How does a small protein hold on to a site that is oily in one place and highly charged right beside it? That was the problem posed by this target, a chemoreceptor zinc-binding domain-containing protein from Rhodospirillales. Its helices displayed aromatic rings and methionines, which favor burial, among acidic and basic side chains, which give up their water reluctantly. Every structure and binding outcome described here was predicted by computer, and none was measured at the bench.

The target sequence was: MIDISKARLVHLRWLLQLEKKIRHESAPALESCRTCELGKWIYSEALEKYSAYPEISFLEKRHRHFHETADILVKLFSERNFVEAEVALDELKRDSQDLIFMLTMFEYRYTGFNETS

The starting design, a helical minibinder of 68 residues, was: SEAERRRRIEEAIAELRRERDSLSYAEAQREFEAALRGESSKTPEEVFIEFAGKRDEIDEAIAELKNL

Structure prediction before any mutation:
Amino acid sequence: MIDISKARLVHLRWLLQLEKKIRHESAPALESCRTCELGKWIYSEALEKYSAYPEISFLEKRHRHFHETADILVKLFSERNFVEAEVALDELKRDSQDLIFMLTMFEYRYTGFNETS
Amino acid sequence: SEAERRRRIEEAIAELRRERDSLSYAEAQREFEAALRGESSKTPEEVFIEFAGKRDEIDEAIAELKNL
């Protein structure tokens, strides 16, 4: 069973660390959407286990988009295209908000109010 | 002109981003919680899909404009 509270914190920390590294002109190595902890759970378990619930397909799409935007941001920074890099960073922050919201709603449905079992 | 075309595309993207930013997470959460309690005409699934789907539609439109 995934720890959704942990997944939210991991992705928020990931965003903050990435922004910090970009601001210090460091080019971090990024995990793919399939190799990060949330991605491993989505693709190895959740898509099959929760296939009847459309929430999981929206979560997968948003998570994948988050990683794609992060890859674009790092590429733009490496090309010294700082105007477009700032735009991509703003998009990444919005993707993070969406991802966190979707994880929260998923938790409400499966774990939040019924964790007594 | 090419400059004018780019400006129109950028303006369209900015408007879509503003529309996306106007969608309230707090209202969506309250509506979702009401649906979970059976206090809404919508199911929790319907509330989730409407909010998430609208955001996805806006993002897809932005992506299409960026490919022009």
């Amino acid at each position: 069973m995934i720890d959704i509270s942990k997944a939210r914190l991991v992705h928020l920390r990931w965003l903050l660390q990435l922004e910090k590294k970009i601001r210090h002109e460091s080019a971090p190595a990024l995990e793919s959407c399939r190799t990060c902890e949330l991605g491993k759970w989505i693709y190895s378990e959740a898509l099959e286990k929760y296939s009847a619930y459309p929430e999981i397909s929206f979560l997968e799409k948003r998570h994948r988009h988050f990683h794609e935007t992060a890859d674009i941001l790092v590429k733009l920074f490496s090309e010294r295209n700082f105007v477009e890099a700032e735009v991509a960073l703003d998009e990444l922050k919005r993707d993070s908000q969406d991802l966190i919201f979707m994880l929260t709603m998923f938790e409400y449905r499966y774990t939040g109010f019924n964790e007594t079992s | 002109s090419e400059a004018e075309r780019r400006r129109r595309i950028e303006e369209a993207i900015a408007e879509l981003r503003r529309e996306r930013d106007s969608l309230s997470y707090a209202e969506a959460q309250r509506e979702f919680e009401a649906a979970l309690r059976g206090e809404s005409s919508k199911t929790p699934e319907e509330v989730f899909i409407e909010f998430a789907g609208k955001r996805d539609e806006i993002d897809e439109a932005i992506a299409e404009l960026k490919n022009l």

The binder's first helix faced the target's Glu91 and Arg94, its second lay against Phe101, Met105 and Tyr108, and its third ran past Pro54, Phe58, Lys61 and Arg62. Every mutation was made in the binder, and each mutant was ranked against the parent sequence, meaning the best design up to that point.

The series began with valine in place of Asp21, a first-helix residue that formed a salt bridge with the target's Arg94. Predicted affinity fell. The mutant could not be placed reliably on the target, so any explanation is an inference, but valine had no charge to offer the arginine.

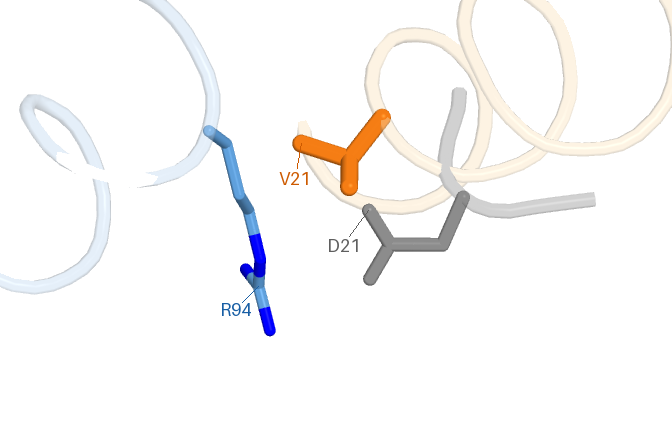
Valine (orange) in place of Asp21 (gray), with the target's Arg94 in blue. Each close-up shows one of several predicted models, with close polar atoms joined by dashes; only those that persist from model to model count as bonds in the text.

Next came glutamate in place of Arg55, which reached from the third helix to lie against the target's Asp98 and pair with its charge. This was a poorer predicted binder, with no dependable model of the complex. The reversal probably turned an attraction into a repulsion between two acids.

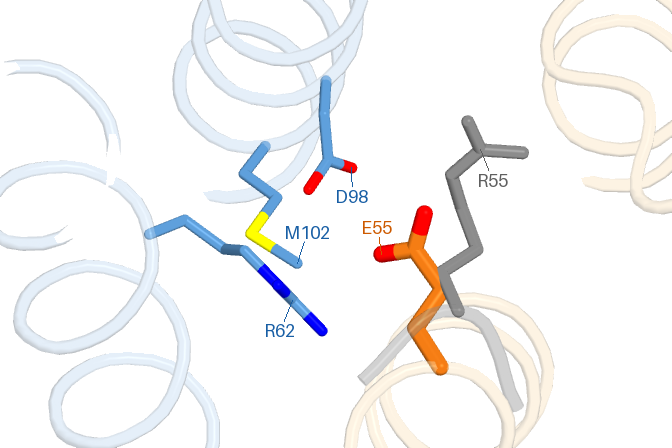
Glutamate in place of Arg55, with the target's Arg62, Asp98 and Met102.

A double mutant carried aspartate in place of Phe32 and aspartate in place of Glu45. The ring, on the second helix, had rested on the target's Met105 and Tyr108, and the glutamate, on the third, on its Pro54. Predicted affinity fell, and the binding geometry was uncertain. Putting a charge on a hydrophobic patch is usually costly, though this comparison alone could not separate the two mutations.

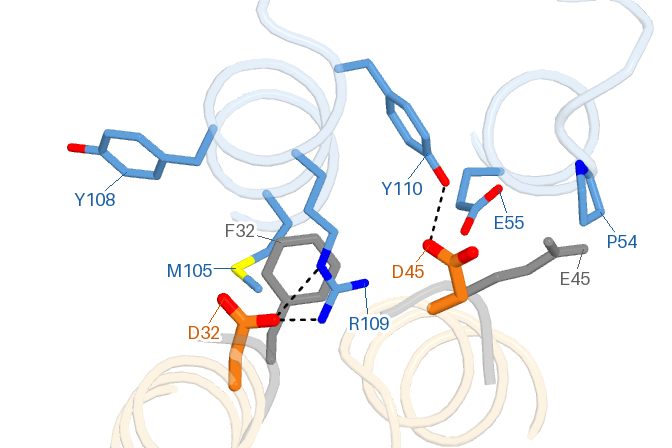
Aspartates in place of Phe32 and Glu45, with target residues including Pro54, Met105, Tyr108 and Arg109.

Another mutant had asparagine in place of Gln29, a second-helix residue that only grazed the target's Phe101. It was a poorer predicted binder and had no trustworthy bound structure. The mutation kept the amide and removed one methylene, and so faint an original contact did not explain the loss.

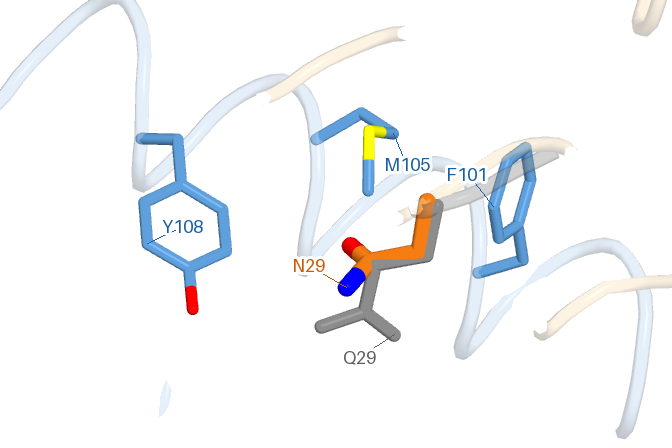
Asparagine in place of Gln29, with the target's Phe101, Met105 and Tyr108.

Isoleucine in place of Phe32 was then paired with proline in place of Gly53. The phenylalanine had lain on the target's Met105 and Tyr108, while the glycine just brushed its Phe58. Predicted affinity fell, and the new contacts could not be established. Isoleucine lacks a flat aromatic face, and proline tends to disrupt the middle of a helix, so either could have been responsible.

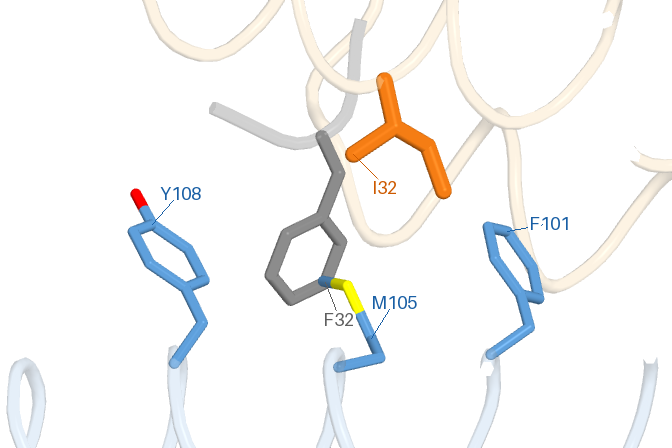
Isoleucine in place of Phe32, with the target's Phe101, Met105 and Tyr108.

What about a single mutation, alanine in place of Phe32, at that same contact with the target's Met105 and Tyr108? The result was a poorer predicted binder with no clear position on the target. Since alanine suits a helix well, the likely cause was the missing ring, whose surface a methyl group could not supply.

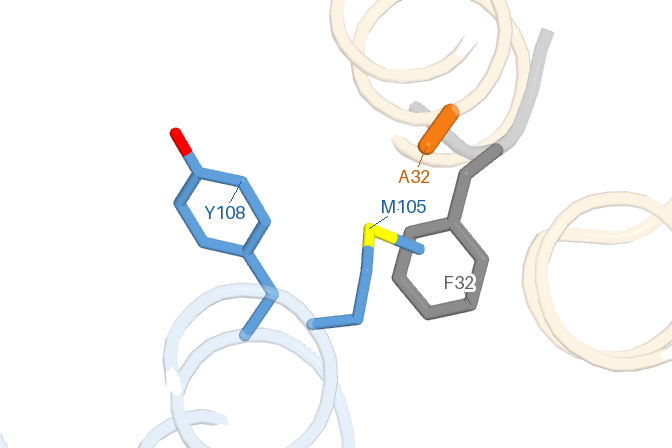
Alanine in place of Phe32, with the target's Met105 and Tyr108.

On the first helix, glutamate went in place of Arg17, a salt-bridge partner of the target's Glu91. Predicted affinity fell, so the starting design remained the parent sequence. No reliable complex emerged, but two glutamates facing each other would be expected to repel.

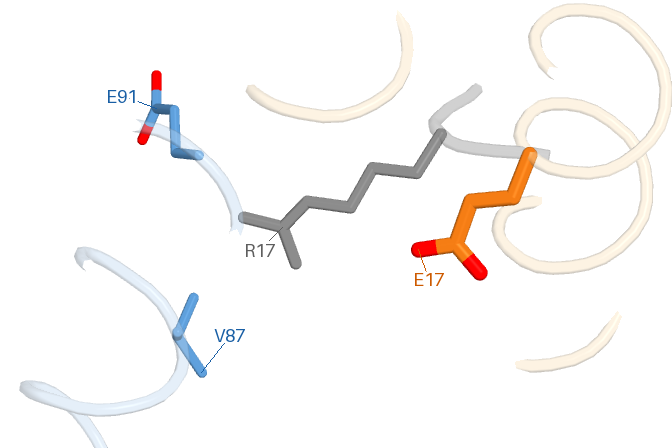
Glutamate in place of Arg17, with the target's Val87 and Glu91.

Aspartate in place of Glu45, the residue resting on the target's Pro54, was also tried alone. Predicted affinity rose, and this mutant became the parent sequence. Asp45 kept the proline contact and formed a salt bridge with the target's Arg109, which apparently outweighed the nearby like charge of the target's Glu55. The binder's Phe32 and Leu36 now also touched that arginine and its Phe48 reached that proline, although its Ile49 left the target's Phe58. The shorter acid probably positioned its charge better. The result also pointed to Asp32 as the liability in the earlier double mutant.

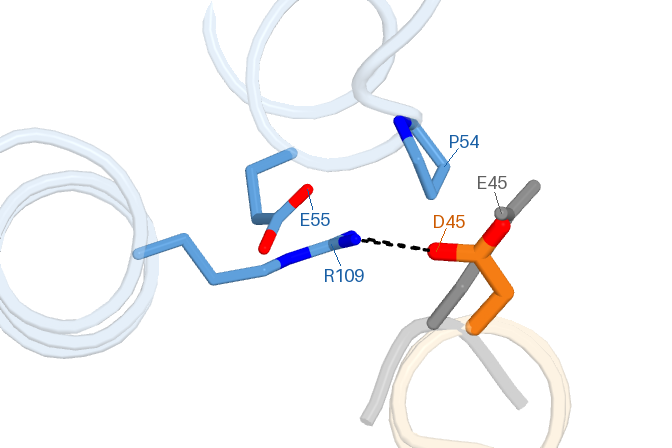
Aspartate in place of Glu45, with the target's Pro54, Glu55 and Arg109.

With Asp45 retained, the next mutant had arginine in place of Phe48. This third-helix ring had nestled among the target's Pro54, Glu55, Phe58, Phe101, Met102 and Met105. Predicted affinity fell sharply, leaving no credible bound arrangement. Such largely nonpolar surroundings probably could not repay the cost of stripping water from arginine, even with a glutamate nearby.

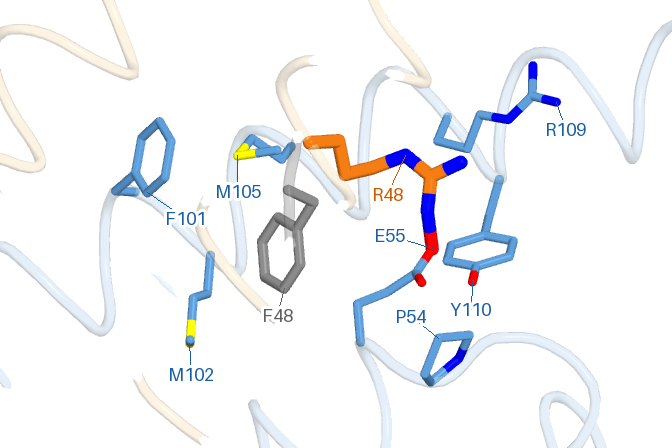
Arginine in place of Phe48, with target residues including Pro54, Glu55, Phe101, Met102 and Met105.

Glutamine in place of Asp21 revisited the salt bridge with the target's Arg94. This was a far poorer predicted binder, and its contacts were unresolved. Glutamine can form hydrogen bonds but is neutral, like valine, so both mutants suggested that the negative charge itself mattered here.

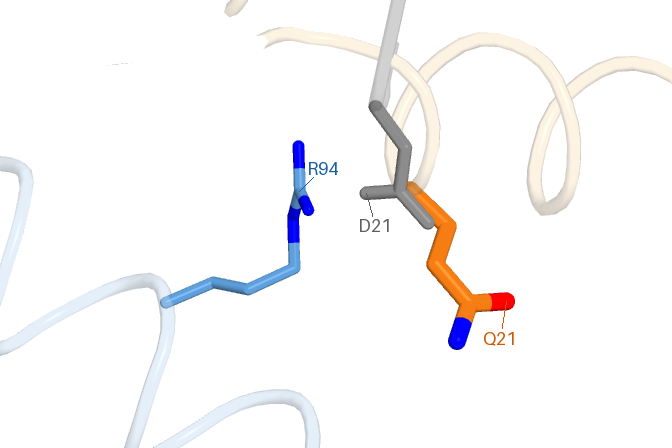
Glutamine in place of Asp21, with the target's Arg94.

Then came threonine in place of Tyr25, a second-helix residue that lay against the target's Gln97 and Phe101 and hydrogen-bonded to its Asp98. Predicted affinity fell a long way, and the mutant had no settled placement. Threonine has a hydroxyl too, but probably lacked both the reach for that hydrogen bond and the broad surface for packing.

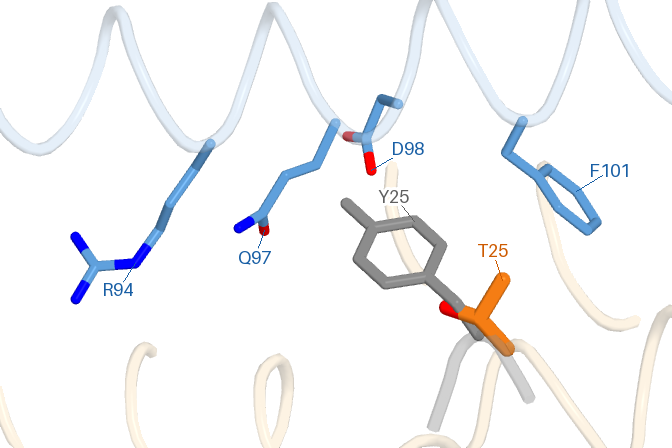
Threonine in place of Tyr25, with the target's Arg94, Gln97, Asp98 and Phe101.

The following mutant combined methionine in place of Arg20 with proline in place of Asp45. Arg20, on the first helix, had paired with the target's Glu91 while close to the like charge of its Arg94. Asp45 had touched the target's Pro54 and paired with its Arg109. The combination made a much poorer predicted binder, without a reliable complex. Both mutations removed a salt-bridging charge, and proline might also have strained the backbone, so the loss could not be assigned to either.

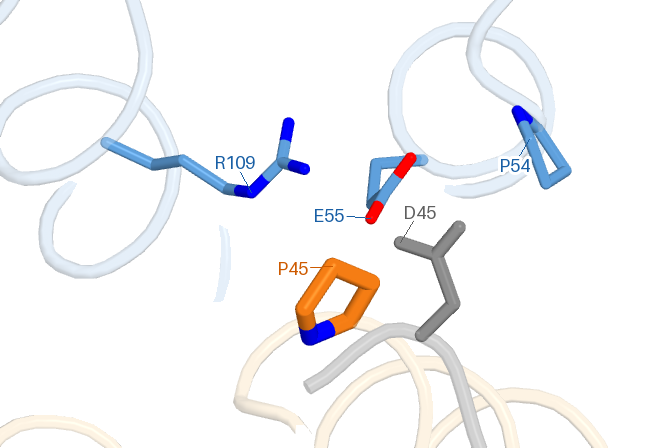
Proline in place of Asp45, with the target's Pro54, Glu55 and Arg109.

Farther along the third helix, methionine went in place of Asp56, which touched the target's Phe58 and formed salt bridges with its Lys61 and Arg62. There was a large fall in predicted affinity, and the model gave no dependable contacts. Whatever methionine could offer the aromatic ring, it presumably did not make up for taking an acid away from those basic side chains.

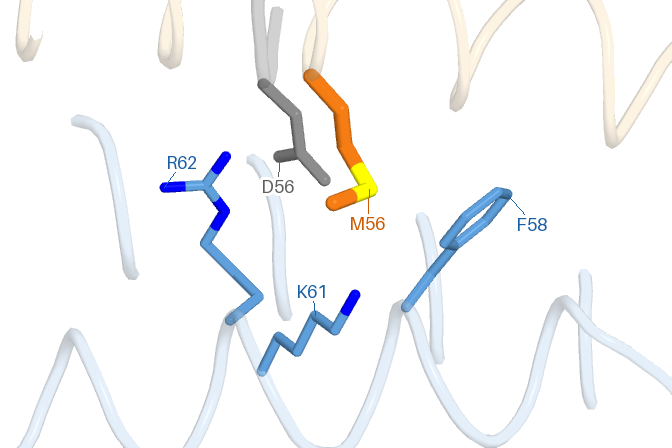
Methionine in place of Asp56, with the target's Phe58, Lys61 and Arg62.

Back on the second helix, valine was put in place of Leu36, which in the parent sequence lay against the target's Arg109 and Phe113. This was a better predicted binder, and Val36 was carried forward with Asp45. The valine kept the arginine contact and met the target's Tyr108 instead of Phe113, while elsewhere the binder's Asp59 came near the like charge of the target's Glu91. Valine is less favorable in a helix than leucine, so the gain more plausibly came from the local fit of a compact side chain.

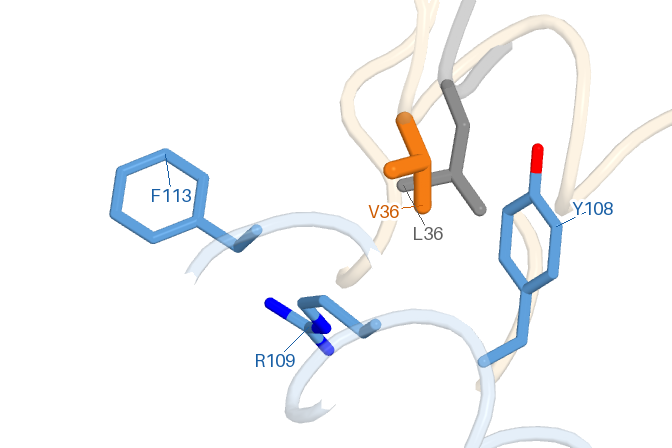
Valine in place of Leu36, with the target's Tyr108, Arg109 and Phe113.

One helical turn away came leucine in place of Glu33, which leaned on the target's Tyr108. Predicted affinity was essentially unchanged, and the parent sequence kept its glutamate. Leu33 touched the same tyrosine, but the binder's Phe32 lost contact with it, and Val36 parted from the target's Arg109. Any benefit of a greasier side chain may have been offset by those losses.

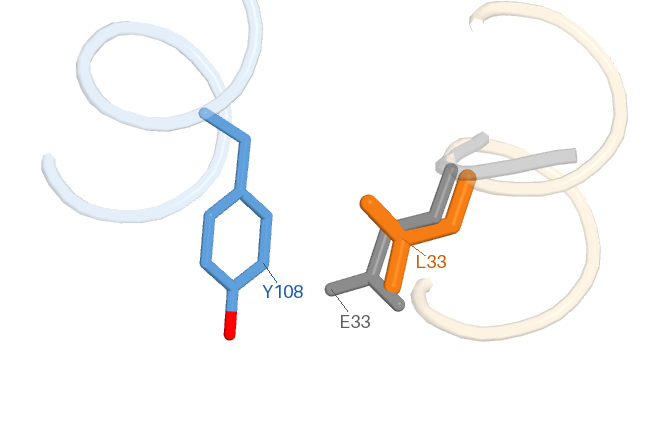
Leucine in place of Glu33, with the target's Tyr108.

Serine in place of Arg20 was tested together with glycine in place of Ala52. The arginine had formed a salt bridge with the target's Glu91, and the alanine, on the third helix, had sat against its Phe58. Predicted affinity fell steeply, with no convincing bound structure. Serine gave up charge and reach, while glycine removed a packing methyl group and may have loosened the helix. Their separate effects remained unknown.

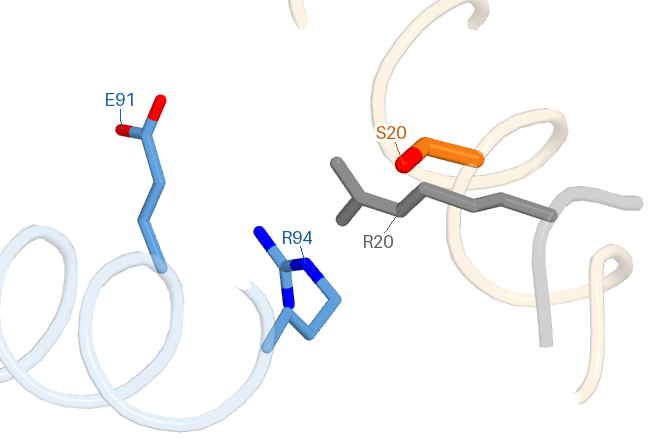
Serine in place of Arg20, with the target's Glu91 and Arg94.

Another pair put isoleucine in place of Tyr25 and arginine in place of Phe48. The tyrosine had contacted the target's Gln97, Asp98 and Phe101, and the phenylalanine the patch around its Phe58, Phe101, Met102 and Met105. The mutant was a far poorer predicted binder whose position was uncertain. Arg48 alone had already been very costly and could have accounted for this, so little could be concluded about Ile25.

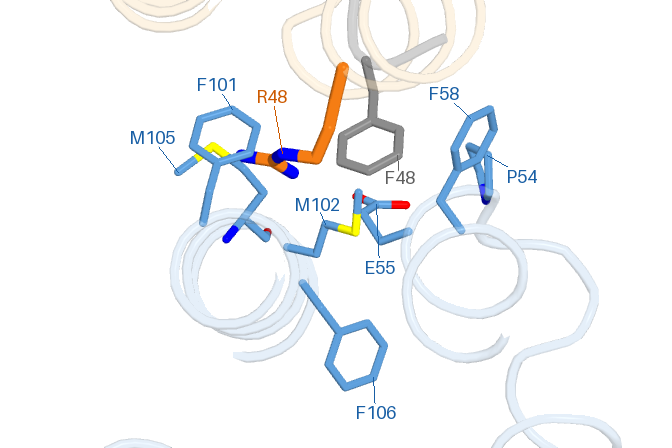
Arginine in place of Phe48, with the mutant laid onto the earlier design's pose and target residues including Phe58, Phe101, Met102 and Met105.

Leucine in place of Glu33 then returned alongside leucine in place of Arg55. The glutamate had touched the target's Tyr108, and the arginine had lain against its Asp98 in a salt bridge. Predicted affinity rose, and both leucines entered the parent sequence. Leu33 stayed on the tyrosine, whereas Leu55 only skimmed the target's Arg62 and Asp98. The binder's Arg17 gained a contact with the target's Arg94, and Arg20 left the target's Glu91 and was now paired with its Asp98. The binder's Phe32 and Val36 lost contact with the target's Glu55 and Tyr108, respectively.

Because Leu33 alone had been neutral, the gain seemed to require Leu55, by itself or in combination. Its sparse contacts did not explain why. Perhaps a neutral residue avoided both placing a positive charge near the target's Arg62 and, unlike the earlier glutamate, a negative one near its Asp98.

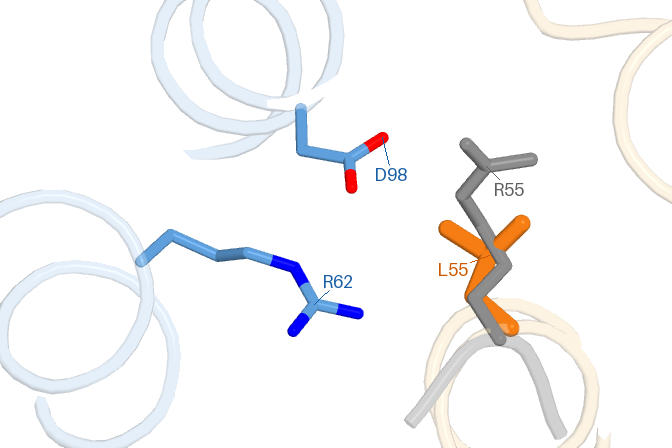
Leucine in place of Arg55, with the target's Arg62 and Asp98.

Tryptophan in place of Phe32 changed the ring that rested on the target's Met105 and Tyr108. Predicted affinity fell sharply, and no reliable complex was obtained. The larger indole may not have fitted. Together with the other mutants at this position, this suggested a preference for the particular size and shape of phenylalanine.

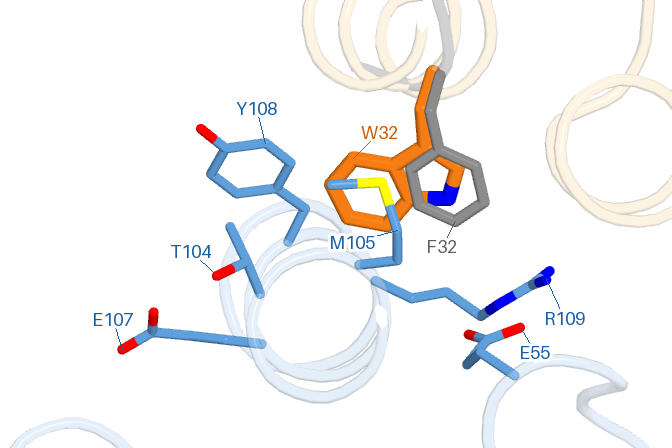
Tryptophan in place of Phe32, with the mutant laid onto the earlier design's pose and target residues including Met105, Tyr108 and Arg109.

The best design of the series therefore carried aspartate in place of Glu45, valine in place of Leu36, and leucines in place of Glu33 and Arg55. It was a far better predicted binder than the starting design, and its interface was modelled with confidence.

Its sequence was: SEAERRRRIEEAIAELRRERDSLSYAEAQREFLAAVRGESSKTPDEVFIEFAGKLDEIDEAIAELKNL

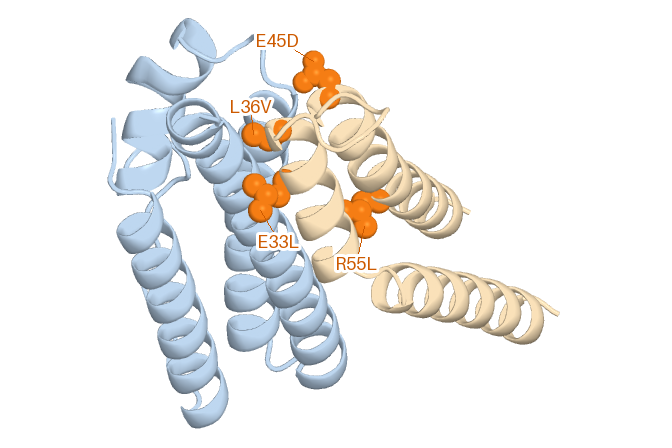
The whole final complex, with the target in pale blue, the binder in pale orange and the side chains that differ from the start as orange spheres.

So what did this target want from a binder? The predictions favored an aromatic center: Phe48 in the target's patch around Phe58, Phe101, Met102 and Met105, Phe32 against its Met105 and Tyr108, and Tyr25 reaching its Phe101 and Asp98. Around that center they favored complementary charges, with Arg17 facing the target's Glu91, Asp21 its Arg94, Asp56 its Lys61 and Arg62, and the short acid Asp45 its Arg109. They also preferred compact valine at binder position 36, glutamine over asparagine at 29, and neutral leucine at 55, at least alongside Leu33, so not every salt bridge needed keeping.

The predictions argued against shrinking or enlarging the binder's ring at 32, shortening the side chain at 25, putting a charge at 32 or 48, neutralizing the acids at 21 and 56, and placing acids at 17 or 55. Introducing proline or glycine into the third helix and replacing Arg20 were disfavored only in double mutants, which made those warnings less certain. Overall, the best predicted binder kept well-fitted rings on the target's nonpolar surface and opposite charges around its rim.